Minibinder variants against ribosomal protein uL22

The target was the bacterial large ribosomal subunit protein uL22.

Target sequence: METTIIQRYIHTSPRKLRLVADMVRMSTPDKALEILKFTRNYASTDLKKAVESAIASGKQKGMEKINFKSVEINEGPRLKRMRAGSRGRGKPYKRRMSHIKIVLTDGKEGK

Starting binder: SDELYEAYENAQTDEEQSQALQDLWRSLGISEMQAAYVAFLVQVQNQYDDESIYEGVDFDEVKRRFKGAESSEEAREISRETKAKLDQ

Predicted structure:
Amino acid sequence: METTIIQRYIHTSPRKLRLVADMVRMSTPDKALEILKFTRNYASTDLKKAVESAIASGKQKGMEKINFKSVEINEGPRLKRMRAGSRGRGKPYKRRMSHIKIVLTDGKEGK
Amino acid sequence: SDELYEAYENAQTDEEQSQALQDLWRSLGISEMQAAYVAFLVQVQNQYDDESIYEGVDFDEVKRRFKGAESSEEAREISRETKAKLDQ
């Protein structure tokens, strides 16, 4: 069995959020939550909520040995222009958005 | 355990904090290489907020270097070298 959680319009850049996702992909979802306790930025909070929701969804379906099948970070629409270097290098800034997609599996059918 | 959490809470240097995190996660069954890499990422996420700093470092390459490290000394060197780049 698999369960999928998608959270859209996260106000964190895909690059920053992908680093947090790397922290969690290398372990089980339960261990990922233990790791995320020690990070303090908004990206870790958003990913933690997504992982918690995915675990809850899997448990509601009766999944038992739950593992990550995937953790995907996709770029959402950009809300602000980056200042292209009209006076030198522009500083890319803020208002980048991301979408989080988590797929959990119990390893039965998804092999 | 409570002792490992206290070591983290009492850490006064990056090295002490990294070691405390690694010890905690190894006690949960996380491998030595993975614990070192994740401790490094936790510190980067907590110490560097500016996205433009992240653009100067190839974190896929850094991950591969951690994966290939054969000792904690090698992992510490990768961490120091990468943070020096981030501080530029």

All structures and effects on binding below are computed predictions, plausible but never measured.

1. For K63N, predicted binding to the target was far lower than for the starting design. In binder helix 5, Lys63 had rested against target Asp22 and formed a salt bridge with it. The variant could not be placed with confidence, but a short, neutral asparagine presumably could not replace that charge pair. The starting design remained the incumbent.

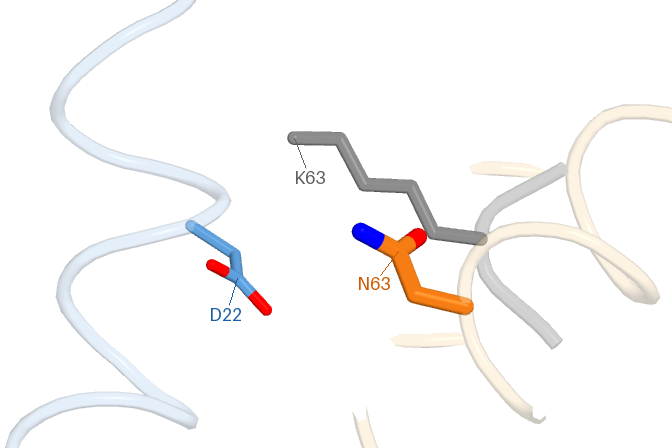
K63N beside target Asp22, with the old side chain in gray, the new one in orange and the target in blue. The close-ups each come from a single predicted structure, whose polar contacts are dashed; the discussion ignores those that don't recur across predictions.

2. Q34M weakened predicted binding and was dropped. Gln34, in binder helix 3, had lain against target Met26 and hydrogen-bonded to its backbone. No reliable pose emerged, although methionine's lack of a hydrogen-bonding amide offered a possible reason.

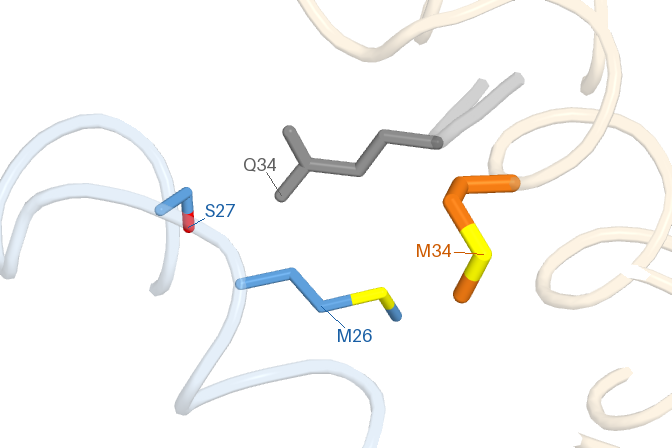
Q34M with target Met26 and Ser27.

3. With K63I in place, the binder was predicted to hold the target much more loosely, and its position was uncertain. A hydrophobic replacement thus fared as poorly as a polar one, suggesting that the positive charge facing target Asp22 was what mattered. The incumbent kept Lys63.

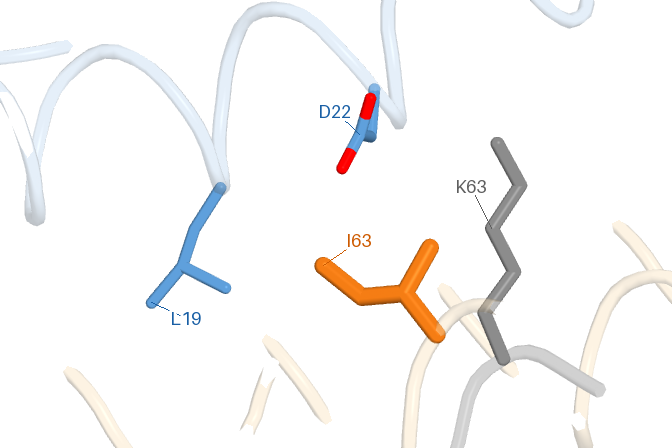
K63I with target Leu19 and Asp22.

4. The computed result for Y8E was much weaker binding. Tyr8, in binder helix 1, had been part of a hydrophobic cluster around target Phe38. The variant gave no trustworthy complex, but a charged glutamate seemed a poor partner for that nonpolar ring. The mutation was discarded.

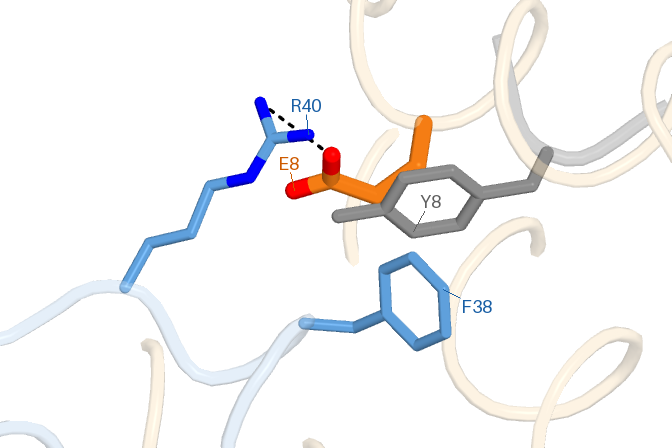
Y8E near target Phe38 and Arg40.

5. For E55Y, predicted binding was higher. Glu55, in binder helix 4, had formed a salt bridge with target Arg15, whereas Tyr55 packed against the same arginine. An aromatic ring can lie along an arginine side chain, which may have outweighed the lost charge pair in this setting. The variant became the incumbent.

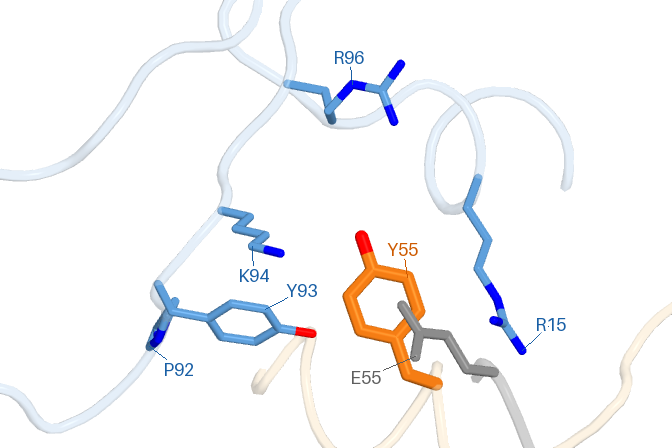
E55Y with target Arg15, Pro92, Tyr93, Lys94 and Arg96.

6. Y8M sharply weakened predicted binding and left the pose in doubt. Methionine is hydrophobic, yet it too failed to replace binder Tyr8 against target Phe38. Together with variant 4, this suggested a need for the shape and bulk of the ring, beyond nonpolar character alone. Tyr8 stayed.

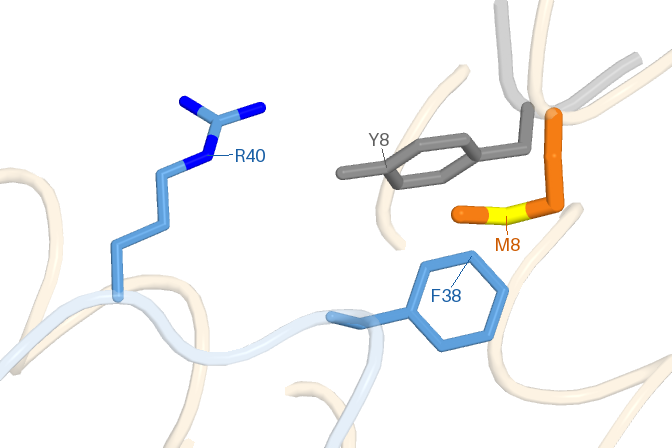
Y8M, overlaid on the earlier design's pose, with target Phe38 and Arg40.

7. Once L28I and V57Y were introduced together, the binder was predicted to bind more tightly. In binder helix 2, Leu28 had contacted target Glu34; Ile28 leaned on target Lys31 instead and kept the backbone hydrogen bond to it. In a binder loop, Val57 had made a backbone hydrogen bond to target Arg15, which Tyr57 only grazed. Meanwhile, binder Tyr55 gained a backbone hydrogen bond to that arginine and contacts with target Ser13 and Arg96. Better seating of Tyr55 may have helped, but neither mutation could be credited alone. Both passed into the incumbent.

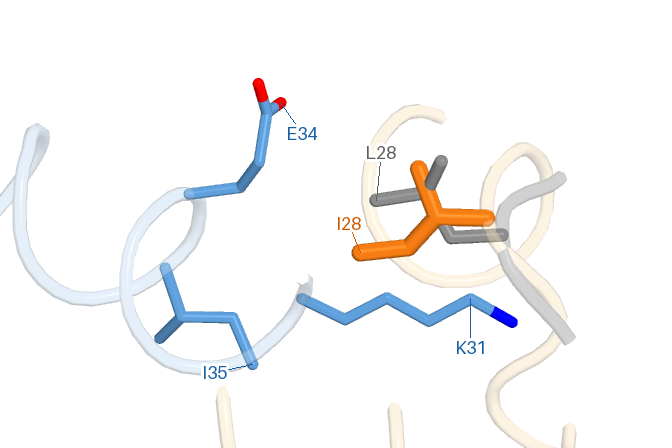
L28I with target Lys31, Glu34 and Ile35.

8. The calculation for W25F gave tighter binding. In binder helix 2, Phe25 packed against target Ile35 and Phe38 just as Trp25 had, while binder Tyr55 lost its backbone hydrogen bond to target Arg15. These contacts did not explain the gain, though the smaller ring may have fitted the hydrophobic cluster more easily. The variant became the incumbent.

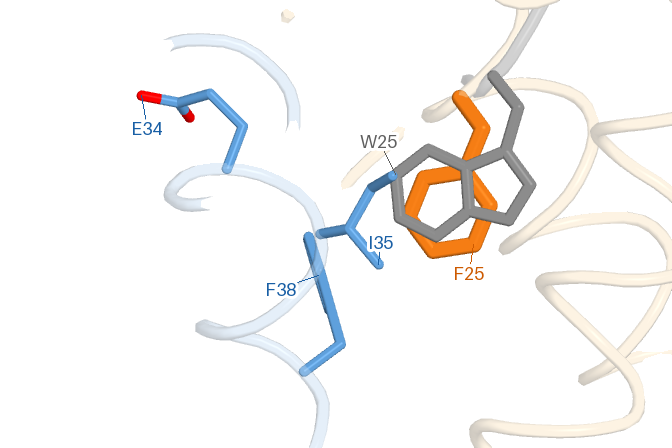
W25F beside target Glu34, Ile35 and Phe38.

9. For L41Y, modelled binding was far lower. Leu41, in binder helix 3, had fitted against target Leu19, Asp22 and Met23, and Tyr41 lost the aspartate contact. Hydrogen bonds from binder Tyr37 to target Asp22 and from binder Gln45 to the backbone of target Lys16 also disappeared. New ones, from binder Gly29 to target Lys31 and from binder Tyr55 to target Arg96, did not compensate. The larger ring probably disturbed the seating of the helix, and Leu41 was retained.

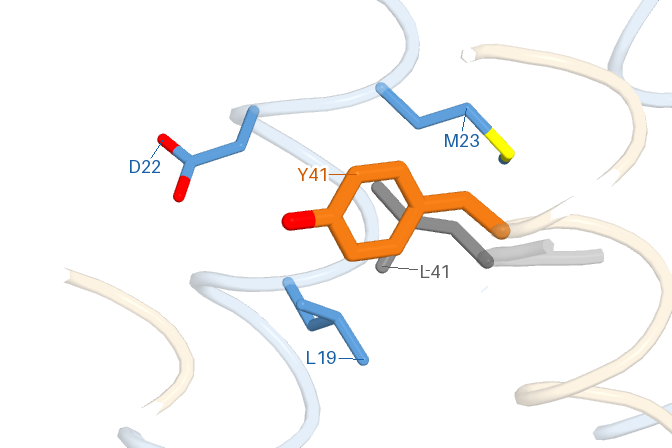
L41Y with target Leu19, Asp22 and Met23.

10. F25Y with I30W greatly weakened predicted binding. Binder Phe25 had contacted target Ile35 and Phe38, and binder Ile30 had met the same isoleucine from a loop. An added hydroxyl or a bulky indole could have crowded this nonpolar patch, but with paired mutations and no dependable pose, the cause remained open. Neither was kept.

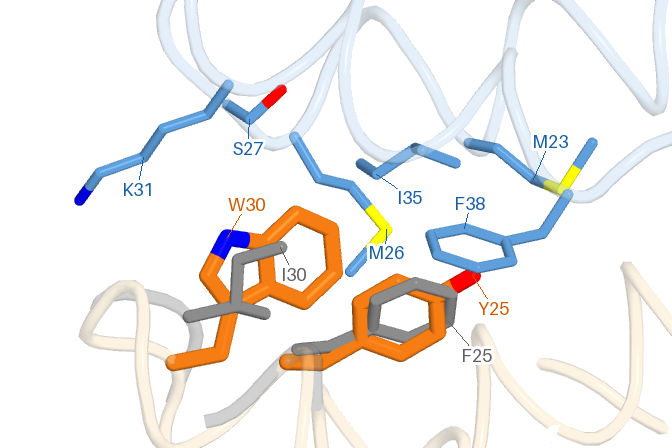
F25Y and I30W among target Met23, Met26, Lys31, Ile35 and Phe38.

11. With the reversion Y55E, the binder was expected to bind about as before. Binder Tyr55 had covered target Ser13, Arg15 and Arg96, whereas Glu55 formed a salt bridge with Arg96. This basic patch apparently accepted either a ring or a negative charge, so the advantage seen in variant 5 seemed to depend on the surrounding sequence. The incumbent kept Tyr55.

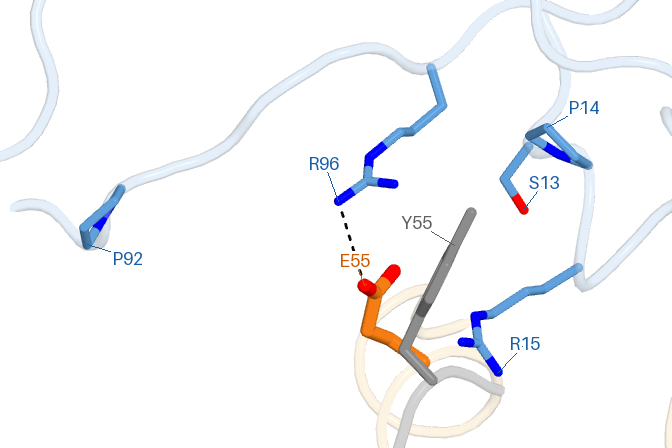
Y55E near target Ser13, Arg15 and Arg96.

12. The computed result for V38F was much weaker binding. In binder helix 3, Val38 had nestled against target Met23 and Ile35. The new ring kept both and reached target Met26. Elsewhere, binder Tyr8 and Glu9 engaged target Arg40, and Tyr8 hydrogen-bonded to the backbone of target Phe38. However, binder Leu21, Ile30 and Leu41 lost their contacts with target Phe38, Ile35 and Asp22, respectively. The ring probably acted as a wedge, trading central packing for contacts at the edge. Val38 stayed.

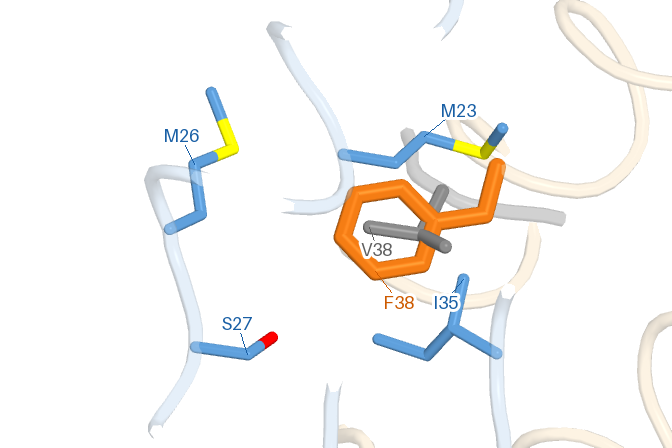
V38F with target Met23, Met26, Ser27 and Ile35.

13. For I28L with Y55E, predicted binding was about steady. Binder Ile28 had rested on target Lys31 and Glu34, while Leu28 made a backbone hydrogen bond to Lys31. Binder Glu55 replaced the tyrosine's packing with a salt bridge to target Arg96 and a backbone hydrogen bond to target Arg15. Binder Gln45 lost its bond to the backbone of target Lys16. The exchanges appeared to balance, and the incumbent stood.

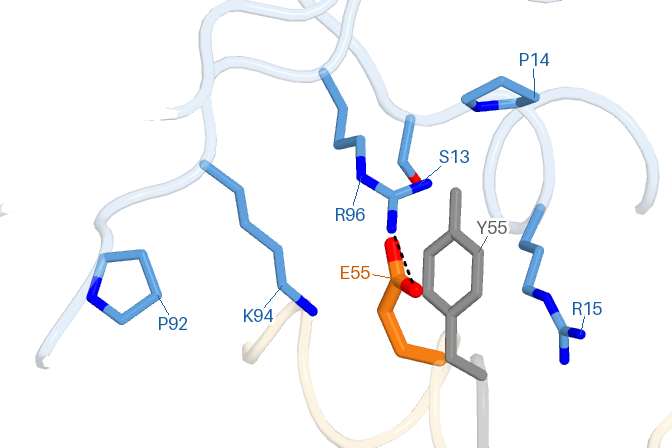
Y55E with target Ser13, Arg15, Lys94 and Arg96.

14. I28G severely weakened predicted binding and was discarded. Where binder Ile28 had packed against target Lys31 and Glu34, glycine scarcely reached Lys31. Losses spread further, as binder Phe25, Val38 and Leu41 parted from target Phe38, Ile35 and Asp22, respectively. Glycine removes side-chain bulk and tends to destabilize helices, and either effect could have loosened the neighboring packing.

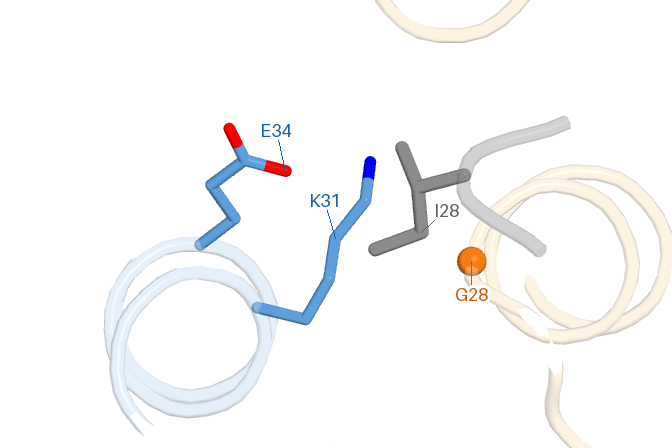
I28G beside target Lys31 and Glu34.

15. Carrying I28L and K67L, the binder was predicted to bind much as before. Binder Leu28 again exchanged packing for a backbone hydrogen bond to target Lys31, and position 67, in binder helix 5, had no lasting target contact as either residue. Binder Leu41 lost touch with target Asp22, as did binder Gln45 with the backbone of target Lys16, at little apparent cost. With variant 13, this suggested that leucine and isoleucine served about equally at position 28. The incumbent was unchanged.

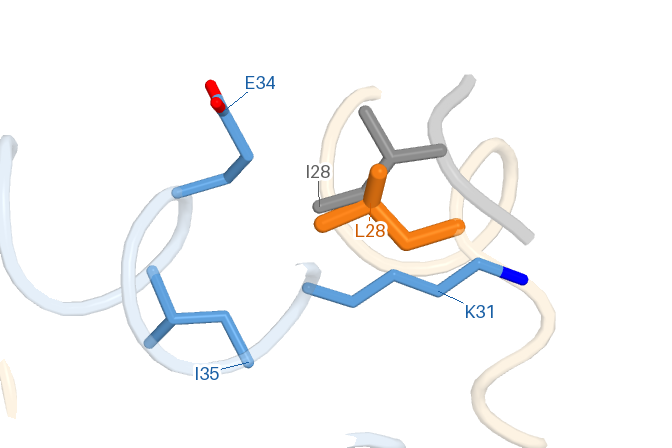
I28L with target Lys31, Glu34 and Ile35.

16. The calculation for Y37N with L41F gave weaker binding. In binder helix 3, Tyr37 had packed against target Asp22 and hydrogen-bonded to it, whereas Asn37 made no persistent contact. Binder Phe41 kept target Leu19 and Met23 but also lost Asp22, as tyrosine had in variant 9. Binder Asn46 gained packing against target Arg40, and binder Tyr55 a hydrogen bond to target Arg96. The reduced hold on Asp22 plausibly outweighed these gains, though the mutations' shares could not be separated. Both were dropped.

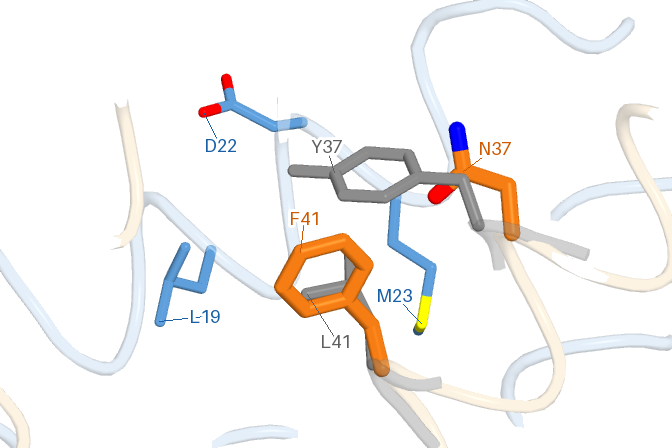
Y37N and L41F with target Leu19, Asp22 and Met23.

17. For Y55E with K63N, predicted binding was lower. Of the tyrosine's contacts, binder Glu55 kept only target Arg15. Binder Asn63 lost the salt bridge and merely brushed target Asp22, and binder Leu41 came away from target Leu19. Because Y55E alone had changed little and K63N alone had been damaging, loss of the lysine was the likelier cause. Neither mutation was carried forward.

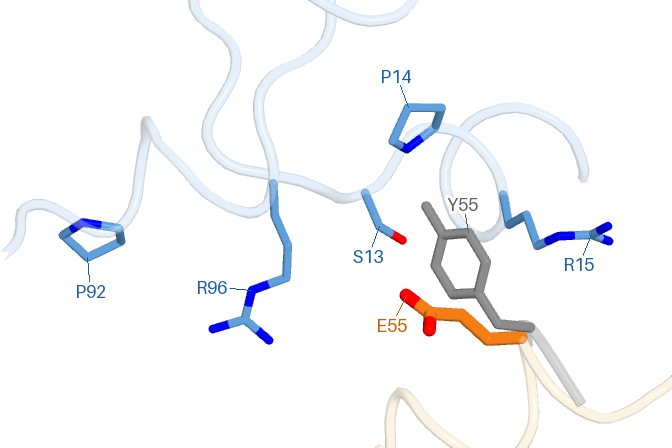
Y55E beside target Ser13, Pro14, Arg15, Pro92 and Arg96.

The best design overall was variant 8, carrying W25F, L28I, E55Y and V57Y. It was predicted to bind far better than the starting design, and its interface was modelled with confidence.

Final binder: SDELYEAYENAQTDEEQSQALQDLFRSIGISEMQAAYVAFLVQVQNQYDDESIYYGYDFDEVKRRFKGAESSEEAREISRETKAKLDQ

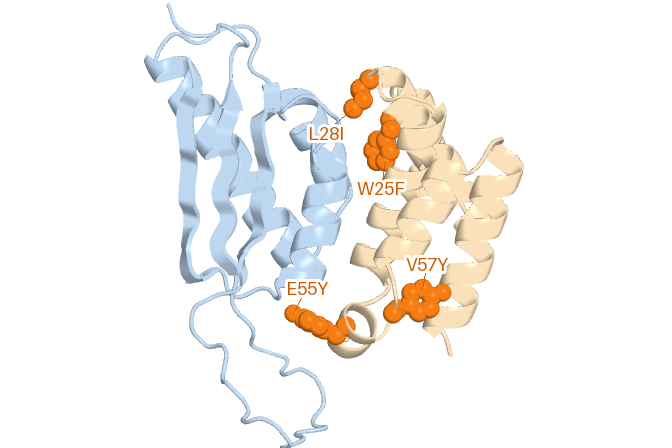
The whole final complex, with the target in pale blue, the binder in pale orange and the side chains that differ from the start as orange spheres.

For this target, the predictions favored a closely fitted hydrophobic center. Binder Tyr5, Tyr8, Leu21, Leu24 and Phe25 surrounded target Phe38, with tyrosine preferred at position 8 and phenylalanine preferred over tryptophan at 25. Aliphatic residues at binder positions 30, 38 and 41 covered target Ile35, Met23 and Leu19, and either leucine or isoleucine suited binder position 28.

Around that center, they favored polar partners for target Asp22: a long, positive side chain at binder position 63 and, less certainly, tyrosine at 37. Glutamine was preferred to methionine at binder position 34, beside target Met26. Binder position 55 accepted tyrosine or glutamate against target Arg15 and Arg96. Binder Gln45, Asn46, Asp49 and Glu51 added hydrogen bonds and, for the two acids, salt bridges to target Lys16, although none was varied.

The changes to avoid, by these predictions, were aromatic rings at binder positions 38 and 41, glycine at 28, loss of the ring at 8 and loss of the charge at 63. New contacts at the edge did not make up for disturbed packing in the center.